Researcher: The target is the plasmid maintenance system killer protein from Terriglobus roseus.

Target sequence: MTWARLAINCAAAEQVNLSLTRVALHATVEGVIGSFRHAGLEKFFKSGSKAGIQPAHASRLELQLGVLNAAEGPEDMAVPGWKLHALQGKLRGHYAVSVNGNWRMVFAFDGTDAILVDYSDYH

Starting nanobody, numbered sequentially along the chain: EVQLVESGGGLVQAGGSLRLFCAASGFIISSDPIAWLRQAPGKRREWVALIETDGTTSYADSVKDRFTISRDNAKNTVSLQMNSLKPEDTAIYFCARIRDFRIDLWGQGTQVTVSS

Computed backbone of the complex, before any changes:
Amino acid sequence: MTWARLAINCAAAEQVNLSLTRVALHATVEGVIGSFRHAGLEKFFKSGSKAGIQPAHASRLELQLGVLNAAEGPEDMAVPGWKLHALQGKLRGHYAVSVNGNWRMVFAFDGTDAILVDYSDYH
Amino acid sequence: EVQLVESGGGLVQAGGSLRLFCAASGFIISSDPIAWLRQAPGKRREWVALIETDGTTSYADSVKDRFTISRDNAKNTVSLQMNSLKPEDTAIYFCARIRDFRIDLWGQGTQVTVSS
């Protein structure tokens, strides 16, 4: 049911396309981004404001947040080249994908919802 | 009307080639990242290839060096050239647009069947 959850995010524009998908349509099951740890990233997601992020990362973050907003679990973030991996130690239960250089987007899941979404420079 | 329409699917023998097309209507296809995904019966939908607005391309390991995603701005299309096809490439192939922090547009899908 991985892609049926997109109906809520697509319902304003494209519910018909999701309803015709034989393999994956489930219009009422939708993952969303439920919470952020990073206030600047949350502002970017909710308003498009780049004030709290590096502007050079904006296109990549928009893409990654778009995929995360559709994800039902961490495996849906296994986009080629993003280097999805599980974190350890204090961030056990979290995952990261590469934004650019040393920067990562970090997240966990509560059921099908992404939570505690963060954006930080790895050192 | 804003839509993506896939075409070019069909039946092909292992080792053969096929080219899929994703045609955009109602928007300029180079304005947004476009992805190809696929789903085989009984399996999860998986990412196959991605082309970003700056032209950066990425591929799943299972298709790397066999598949090529490209964009033709004059025709307002994204295509997926699939070479050296294997039976495990059999799936429904979808193109998708990522815009405004979501996957907001999907095509209907096109069936690719690779026979041994």

Modeller: All structures and binding effects here come from computation rather than measurement.

Researcher: What does E52V, in the binder's CDR2, do?

Modeller: Predicted binding is improved, so this becomes the baseline. Glu52 forms a salt bridge with the target's Arg60 and packs against its Leu63. Valine gives up the bridge and only grazes Leu63, and the pose shifts. An uncharged side chain may sit more comfortably beside that leucine, though the contacts alone don't explain the gain.

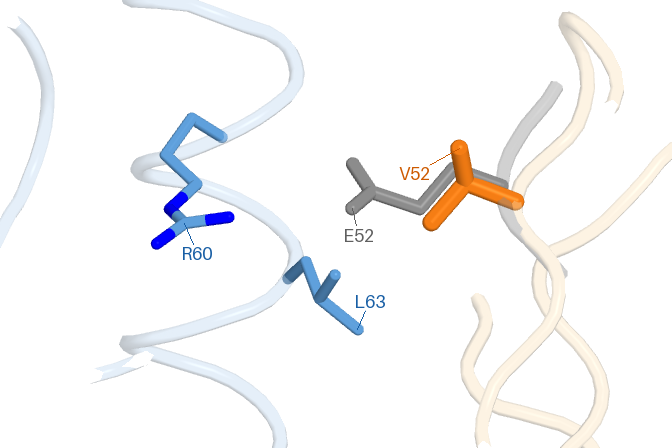
E52V beside target Arg60 and Leu63, with the old side chain gray, the new one orange and target residues blue. Only one of the repeated predictions is pictured each time, with dashes for its possible hydrogen bonds; only those that persist from model to model count as bonds in the text.

Researcher: What about S58D+R99K?

Modeller: The modelled interaction gets stronger, and both swaps join the baseline. In CDR2, Ser58 lies against the target's Pro80 and hydrogen bonds to its backbone. Asp58 loses that bond but rests on both Pro80 and Gly81 as the binder repositions. In CDR3, lysine, like arginine, hardly reaches the target's Glu62. Broader loop contact could help, but neither swap can be credited alone.

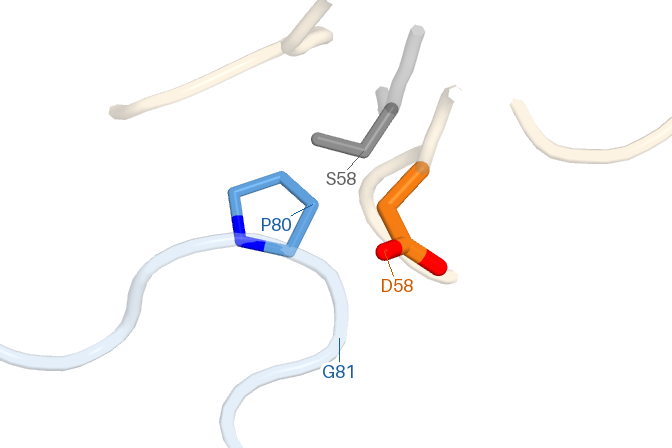
S58D with target Pro80 and Gly81.

Researcher: How does F101R, in CDR3, fare?

Modeller: Predicted binding is sharply reduced. Phe101 nestles against the target's Phe44, Phe45, Glu62 and Leu65, while its backbone hydrogen bonds to Asn69. With arginine, no reliable pose emerges. A flexible, charged side chain is probably a poor substitute for a ring on this largely hydrophobic patch.

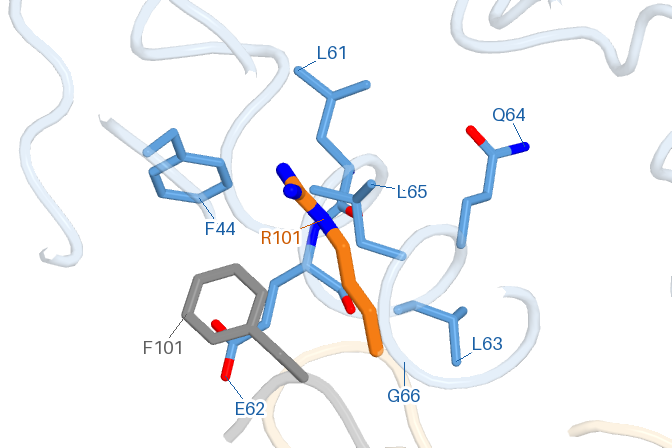
F101R laid onto the earlier pose, near target Phe44, Glu62 and Leu65.

Researcher: And I98F+F101I?

Modeller: The modelled interaction gets much weaker. The binder's Ile98 normally rests on the target's Leu63, with Phe101 on the hydrophobic patch nearby. Exchanging their side chains leaves the binder's placement uncertain. Both remain hydrophobic, so shape seems to matter, though this variant can't assign the blame.

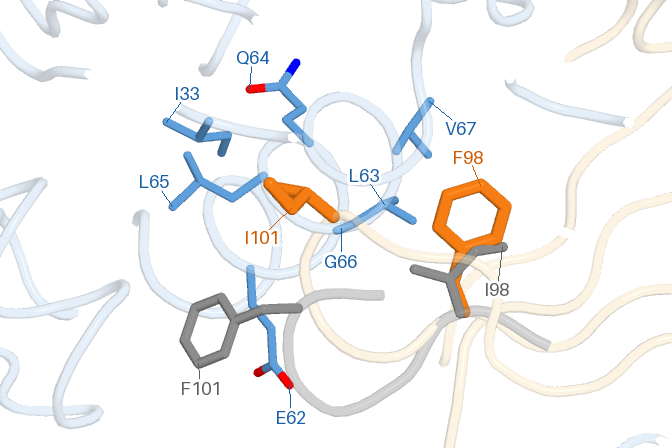
I98F+F101I laid onto the earlier pose, near target Glu62, Leu63, Leu65 and Val67.

Researcher: What happens with D100G?

Modeller: There is a large reduction in predicted binding. Asp100, in CDR3, hydrogen bonds through its backbone to the target's Glu62, although their negative charges sit close together. Glycine keeps the bond and removes the repulsion, but the pose moves. Its flexibility might loosen the loop that presents Phe101.

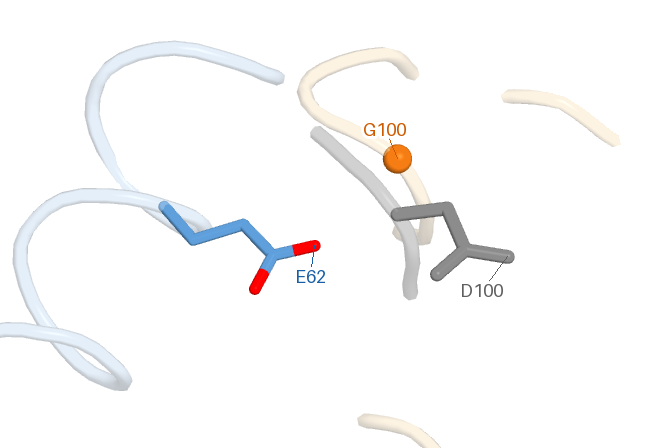
D100G with target Glu62.

Researcher: How about D58Q+Y59F?

Modeller: The modelled interaction gets weaker. The binder settles differently, with Gln58 keeping the target's Pro80 but losing the Gly81 contact that aspartate makes. Phe59, like tyrosine before it, only brushes Pro80. The lost contact may matter, but so may the missing tyrosine hydroxyl.

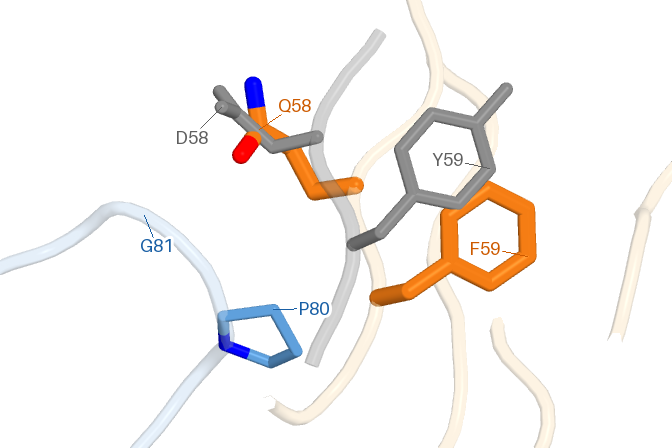
D58Q+Y59F with target Pro80 and Gly81.

Researcher: Does T56S change anything?

Modeller: Predicted binding is essentially unchanged, and the baseline keeps Thr56. Neither threonine nor serine makes a lasting target contact from this CDR2 position. The pose shifts, but the methyl group that is removed appears to contribute little.

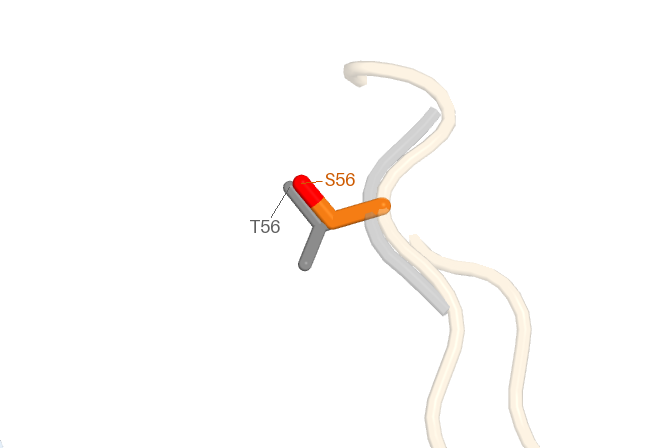
T56S, with no target residue close enough to be drawn.

Researcher: What does D100N do?

Modeller: It greatly reduces predicted binding. Asparagine is close to aspartate in shape, carries no charge and keeps the backbone hydrogen bond to the target's Glu62, though in an altered pose. The contacts don't account for the loss, and glycine's flexibility can't be the whole story at this position.

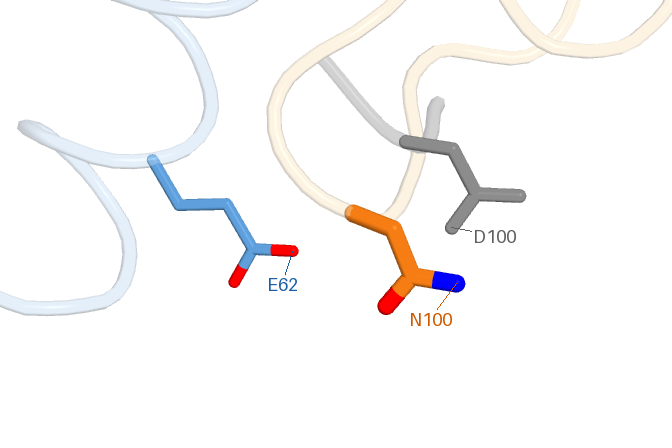
D100N with target Glu62.

Researcher: And F101Y?

Modeller: The modelled interaction becomes far weaker. Tyrosine adds only a hydroxyl, yet the prediction no longer settles on a pose. Phenylalanine's place against the target's Phe44, Phe45 and Leu65 may offer neither room nor a partner for a polar tip.

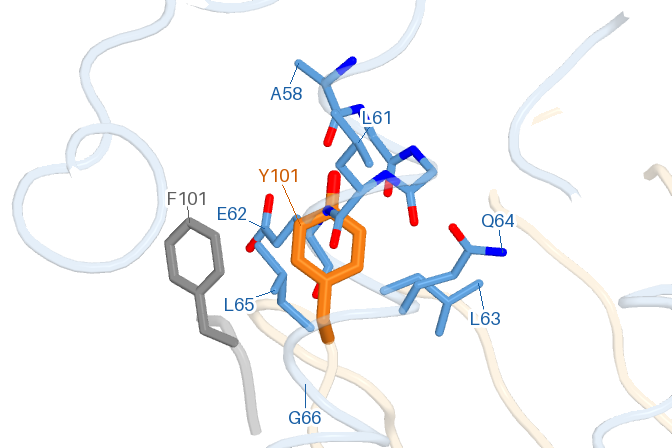
F101Y laid onto the earlier pose, near target Leu61, Glu62, Leu65 and Gly66.

Researcher: What comes of D58F+D104P?

Modeller: Predicted binding is heavily reduced. The pose changes, but Phe58 still touches the target's Pro80 and Gly81, and CDR3 position 104 has no stable target contact before or after. The ring could be too bulky, or proline could distort the CDR3 backbone. This variant doesn't separate the two.

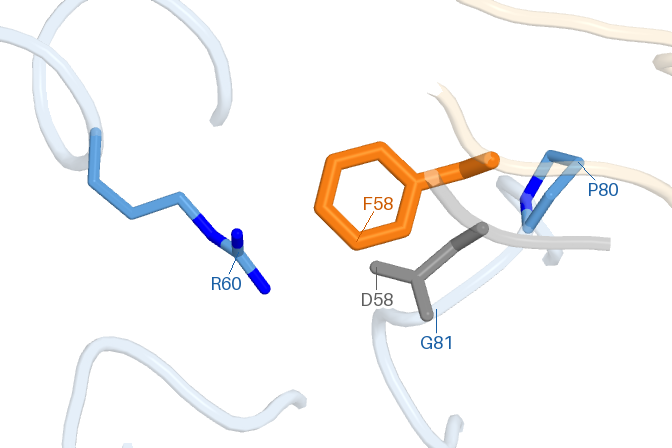
D58F with target Arg60, Pro80 and Gly81.

Researcher: How does F101L do?

Modeller: A much weaker modelled interaction results, with no dependable pose. Leucine is hydrophobic, but it is smaller and lacks a flat face. It probably can't span the target's Phe44, Phe45 and Leu65 as phenylalanine does.

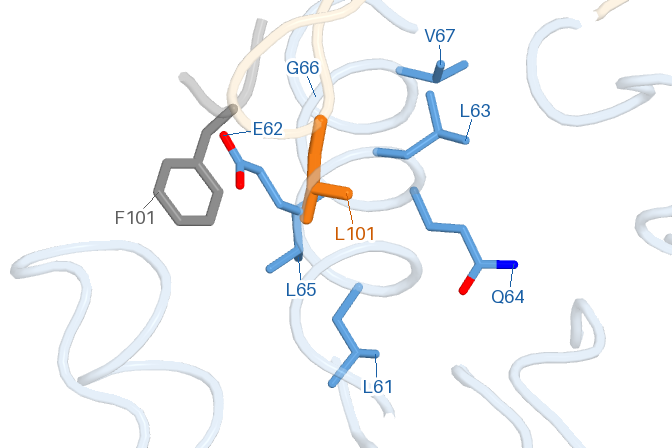
F101L laid onto the earlier pose, near target Glu62, Leu65 and Gly66.

Researcher: What about D58Y?

Modeller: Predicted binding is reduced by a wide margin. Tyr58 keeps the target's Gly81 and gains a hydrogen bond to Arg60, but leaves Pro80. In the shifted pose, the binder's framework Arg44 gains a salt bridge with the target's Glu72, while the binder's Trp47 also loses Pro80. The large ring seems to disturb packing on that loop, and the new polar contacts don't compensate.

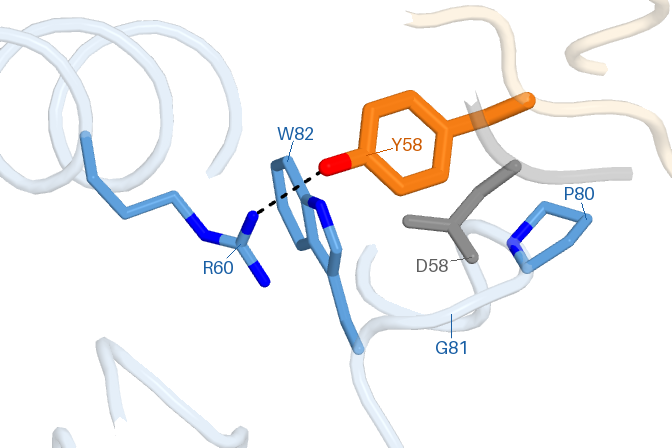
D58Y with target Arg60, Pro80, Gly81 and Trp82.

Researcher: And F101H?

Modeller: The modelled interaction weakens severely, and the binder has no convincing placement. Histidine offers a flat ring, but one that is smaller and more polar than phenylalanine's. It is presumably a poor match for the target's Phe44, Phe45 and Leu65.

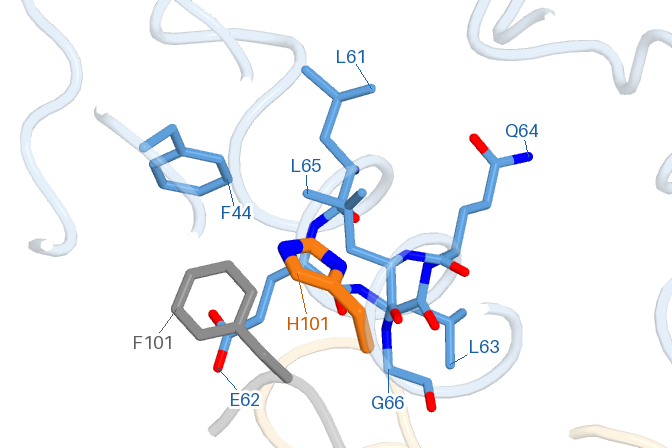
F101H laid onto the earlier pose, near target Phe44, Glu62 and Leu65.

Researcher: What does I98F do by itself?

Modeller: It leaves predicted binding much reduced. Phe98 keeps isoleucine's contact with the target's Leu63 and adds Val67. However, the binder moves: its Phe101 loses the backbone hydrogen bond to the target's Asn69, and its Ile103 comes off Ala70. The extra bulk appears to pry CDR3 away from the helix.

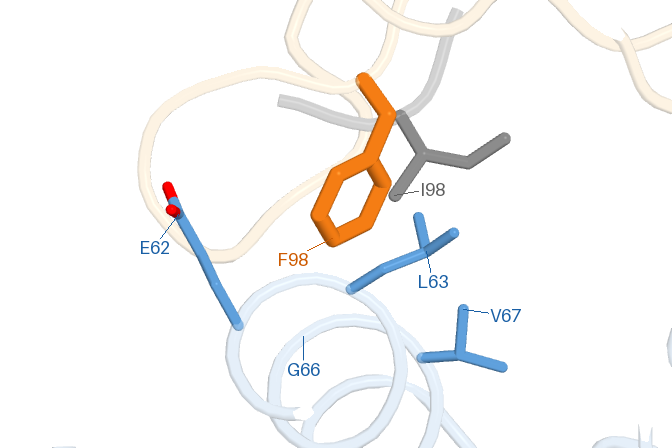
I98F with target Glu62, Leu63, Gly66 and Val67.

Researcher: How does K99L fare?

Modeller: Predicted binding is improved, and Leu99 enters the baseline. Like lysine, leucine scarcely touches the target's Glu62. The pose adjusts, though, and the binder's Ile98 now reaches the target's Val67 as well as Leu63. The benefit is probably indirect, through a better seated CDR3 that gains Val67 without a bulkier residue at 98.

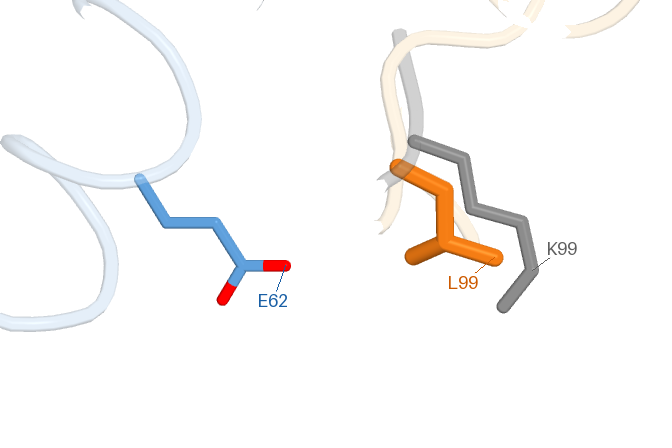
K99L with target Glu62.

Researcher: What about D100Q on that baseline?

Modeller: The modelled interaction is about as strong as before, so Asp100 stays. Glutamine preserves the backbone hydrogen bond to the target's Glu62 and removes the like charge, with a shift in pose. The contacts don't show why it is tolerated when glycine and asparagine are not, and those variants had Lys99 next door. None of the three suggests that removing the charge helps.

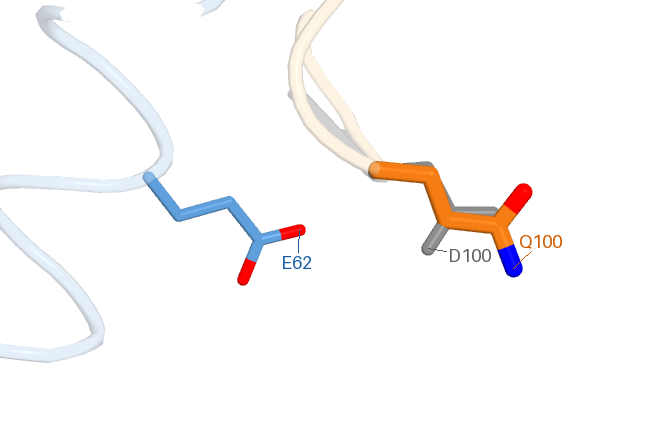
D100Q with target Glu62.

Researcher: And F101L with Leu99 in place?

Modeller: Predicted binding is again greatly reduced. In this baseline, Phe101 touches the target's Gly48 along with Phe44, Phe45, Glu62 and Leu65. With leucine, the pose is once more unresolved, so the change at 99 doesn't seem to relieve the need for the ring.

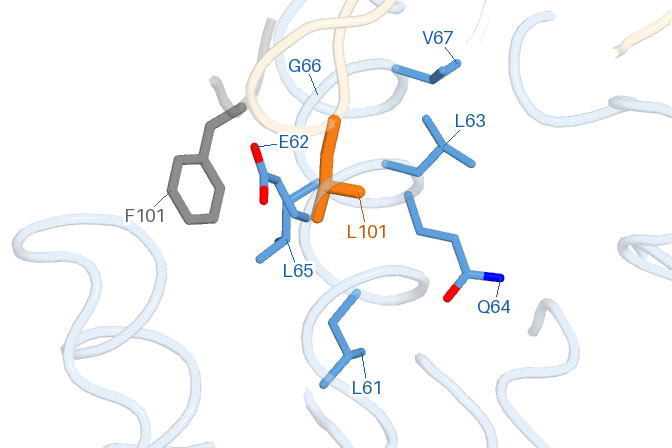
F101L laid onto the earlier pose, near target Glu62, Leu65 and Gly66.

Researcher: What does L50D, in CDR2, do?

Modeller: The modelled interaction gets far weaker. Leu50 makes only glancing contact with the target's Val79, Pro80 and Trp82, yet aspartate leaves no trustworthy pose. Burying a charge beside those nonpolar residues is probably costly, even where the original contact is light.

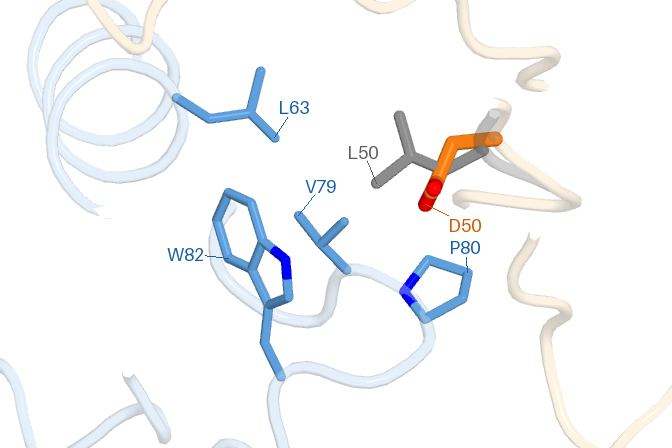
L50D laid onto the earlier pose, near target Leu63, Val79, Pro80 and Trp82.

Researcher: Which design comes out best overall?

Modeller: The one carrying E52V+S58D+R99L, with position 99 changed by way of lysine. Its predicted binding is much improved over the start, and its interface is modelled with confidence.

Final sequence: EVQLVESGGGLVQAGGSLRLFCAASGFIISSDPIAWLRQAPGKRREWVALIVTDGTTDYADSVKDRFTISRDNAKNTVSLQMNSLKPEDTAIYFCARILDFRIDLWGQGTQVTVSS

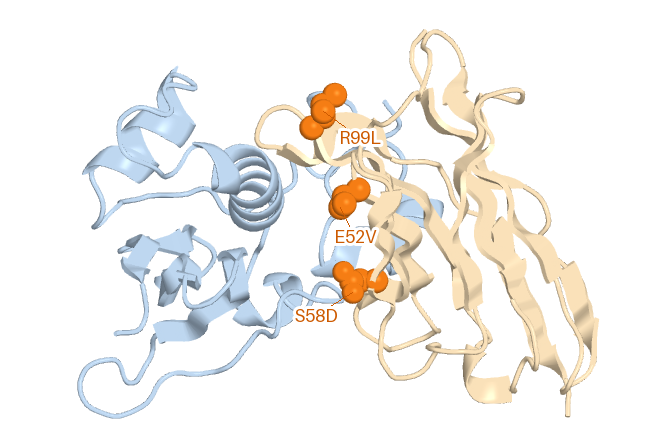
The final complex, with the target pale blue, the binder pale orange and side chains that differ from the start as orange spheres.

Researcher: So what does this target want from a binder?

Modeller: The predictions favor hydrophobic side chains of the right size along the target's helical face. Binder Phe101 covers Phe44, Phe45, Gly48, Glu62 and Leu65, and no replacement tried is tolerated, whether charged, polar or aliphatic. Binder Ile98 fits Leu63 and Val67 better than a ring does, Ile103 covers Ala70, and Pro33 and a small nonpolar Val52 meet Leu63. The backbone at binder positions 100 and 101 hydrogen bonds to the target's Glu62 and Asn69. Aspartate or glutamine suits 100, and leucine is preferred to lysine at 99.

Beside that face, binder Trp47 covers the target's Val67 and Ala78 to Pro80 and hydrogen bonds to the backbone of Asp76, while binder Arg44 forms a salt bridge with Asp76. Neither is tested by a swap. A compact Asp58 on the binder lies against the target's Pro80 and Gly81, with a nonpolar Leu50 nearby.

The predictions argue against aromatic bulk at binder positions 58 and 98, a negative charge at 50, glycine or asparagine at 100, and giving up Phe101. They also suggest that a new contact is a poor trade when it displaces the packing already there.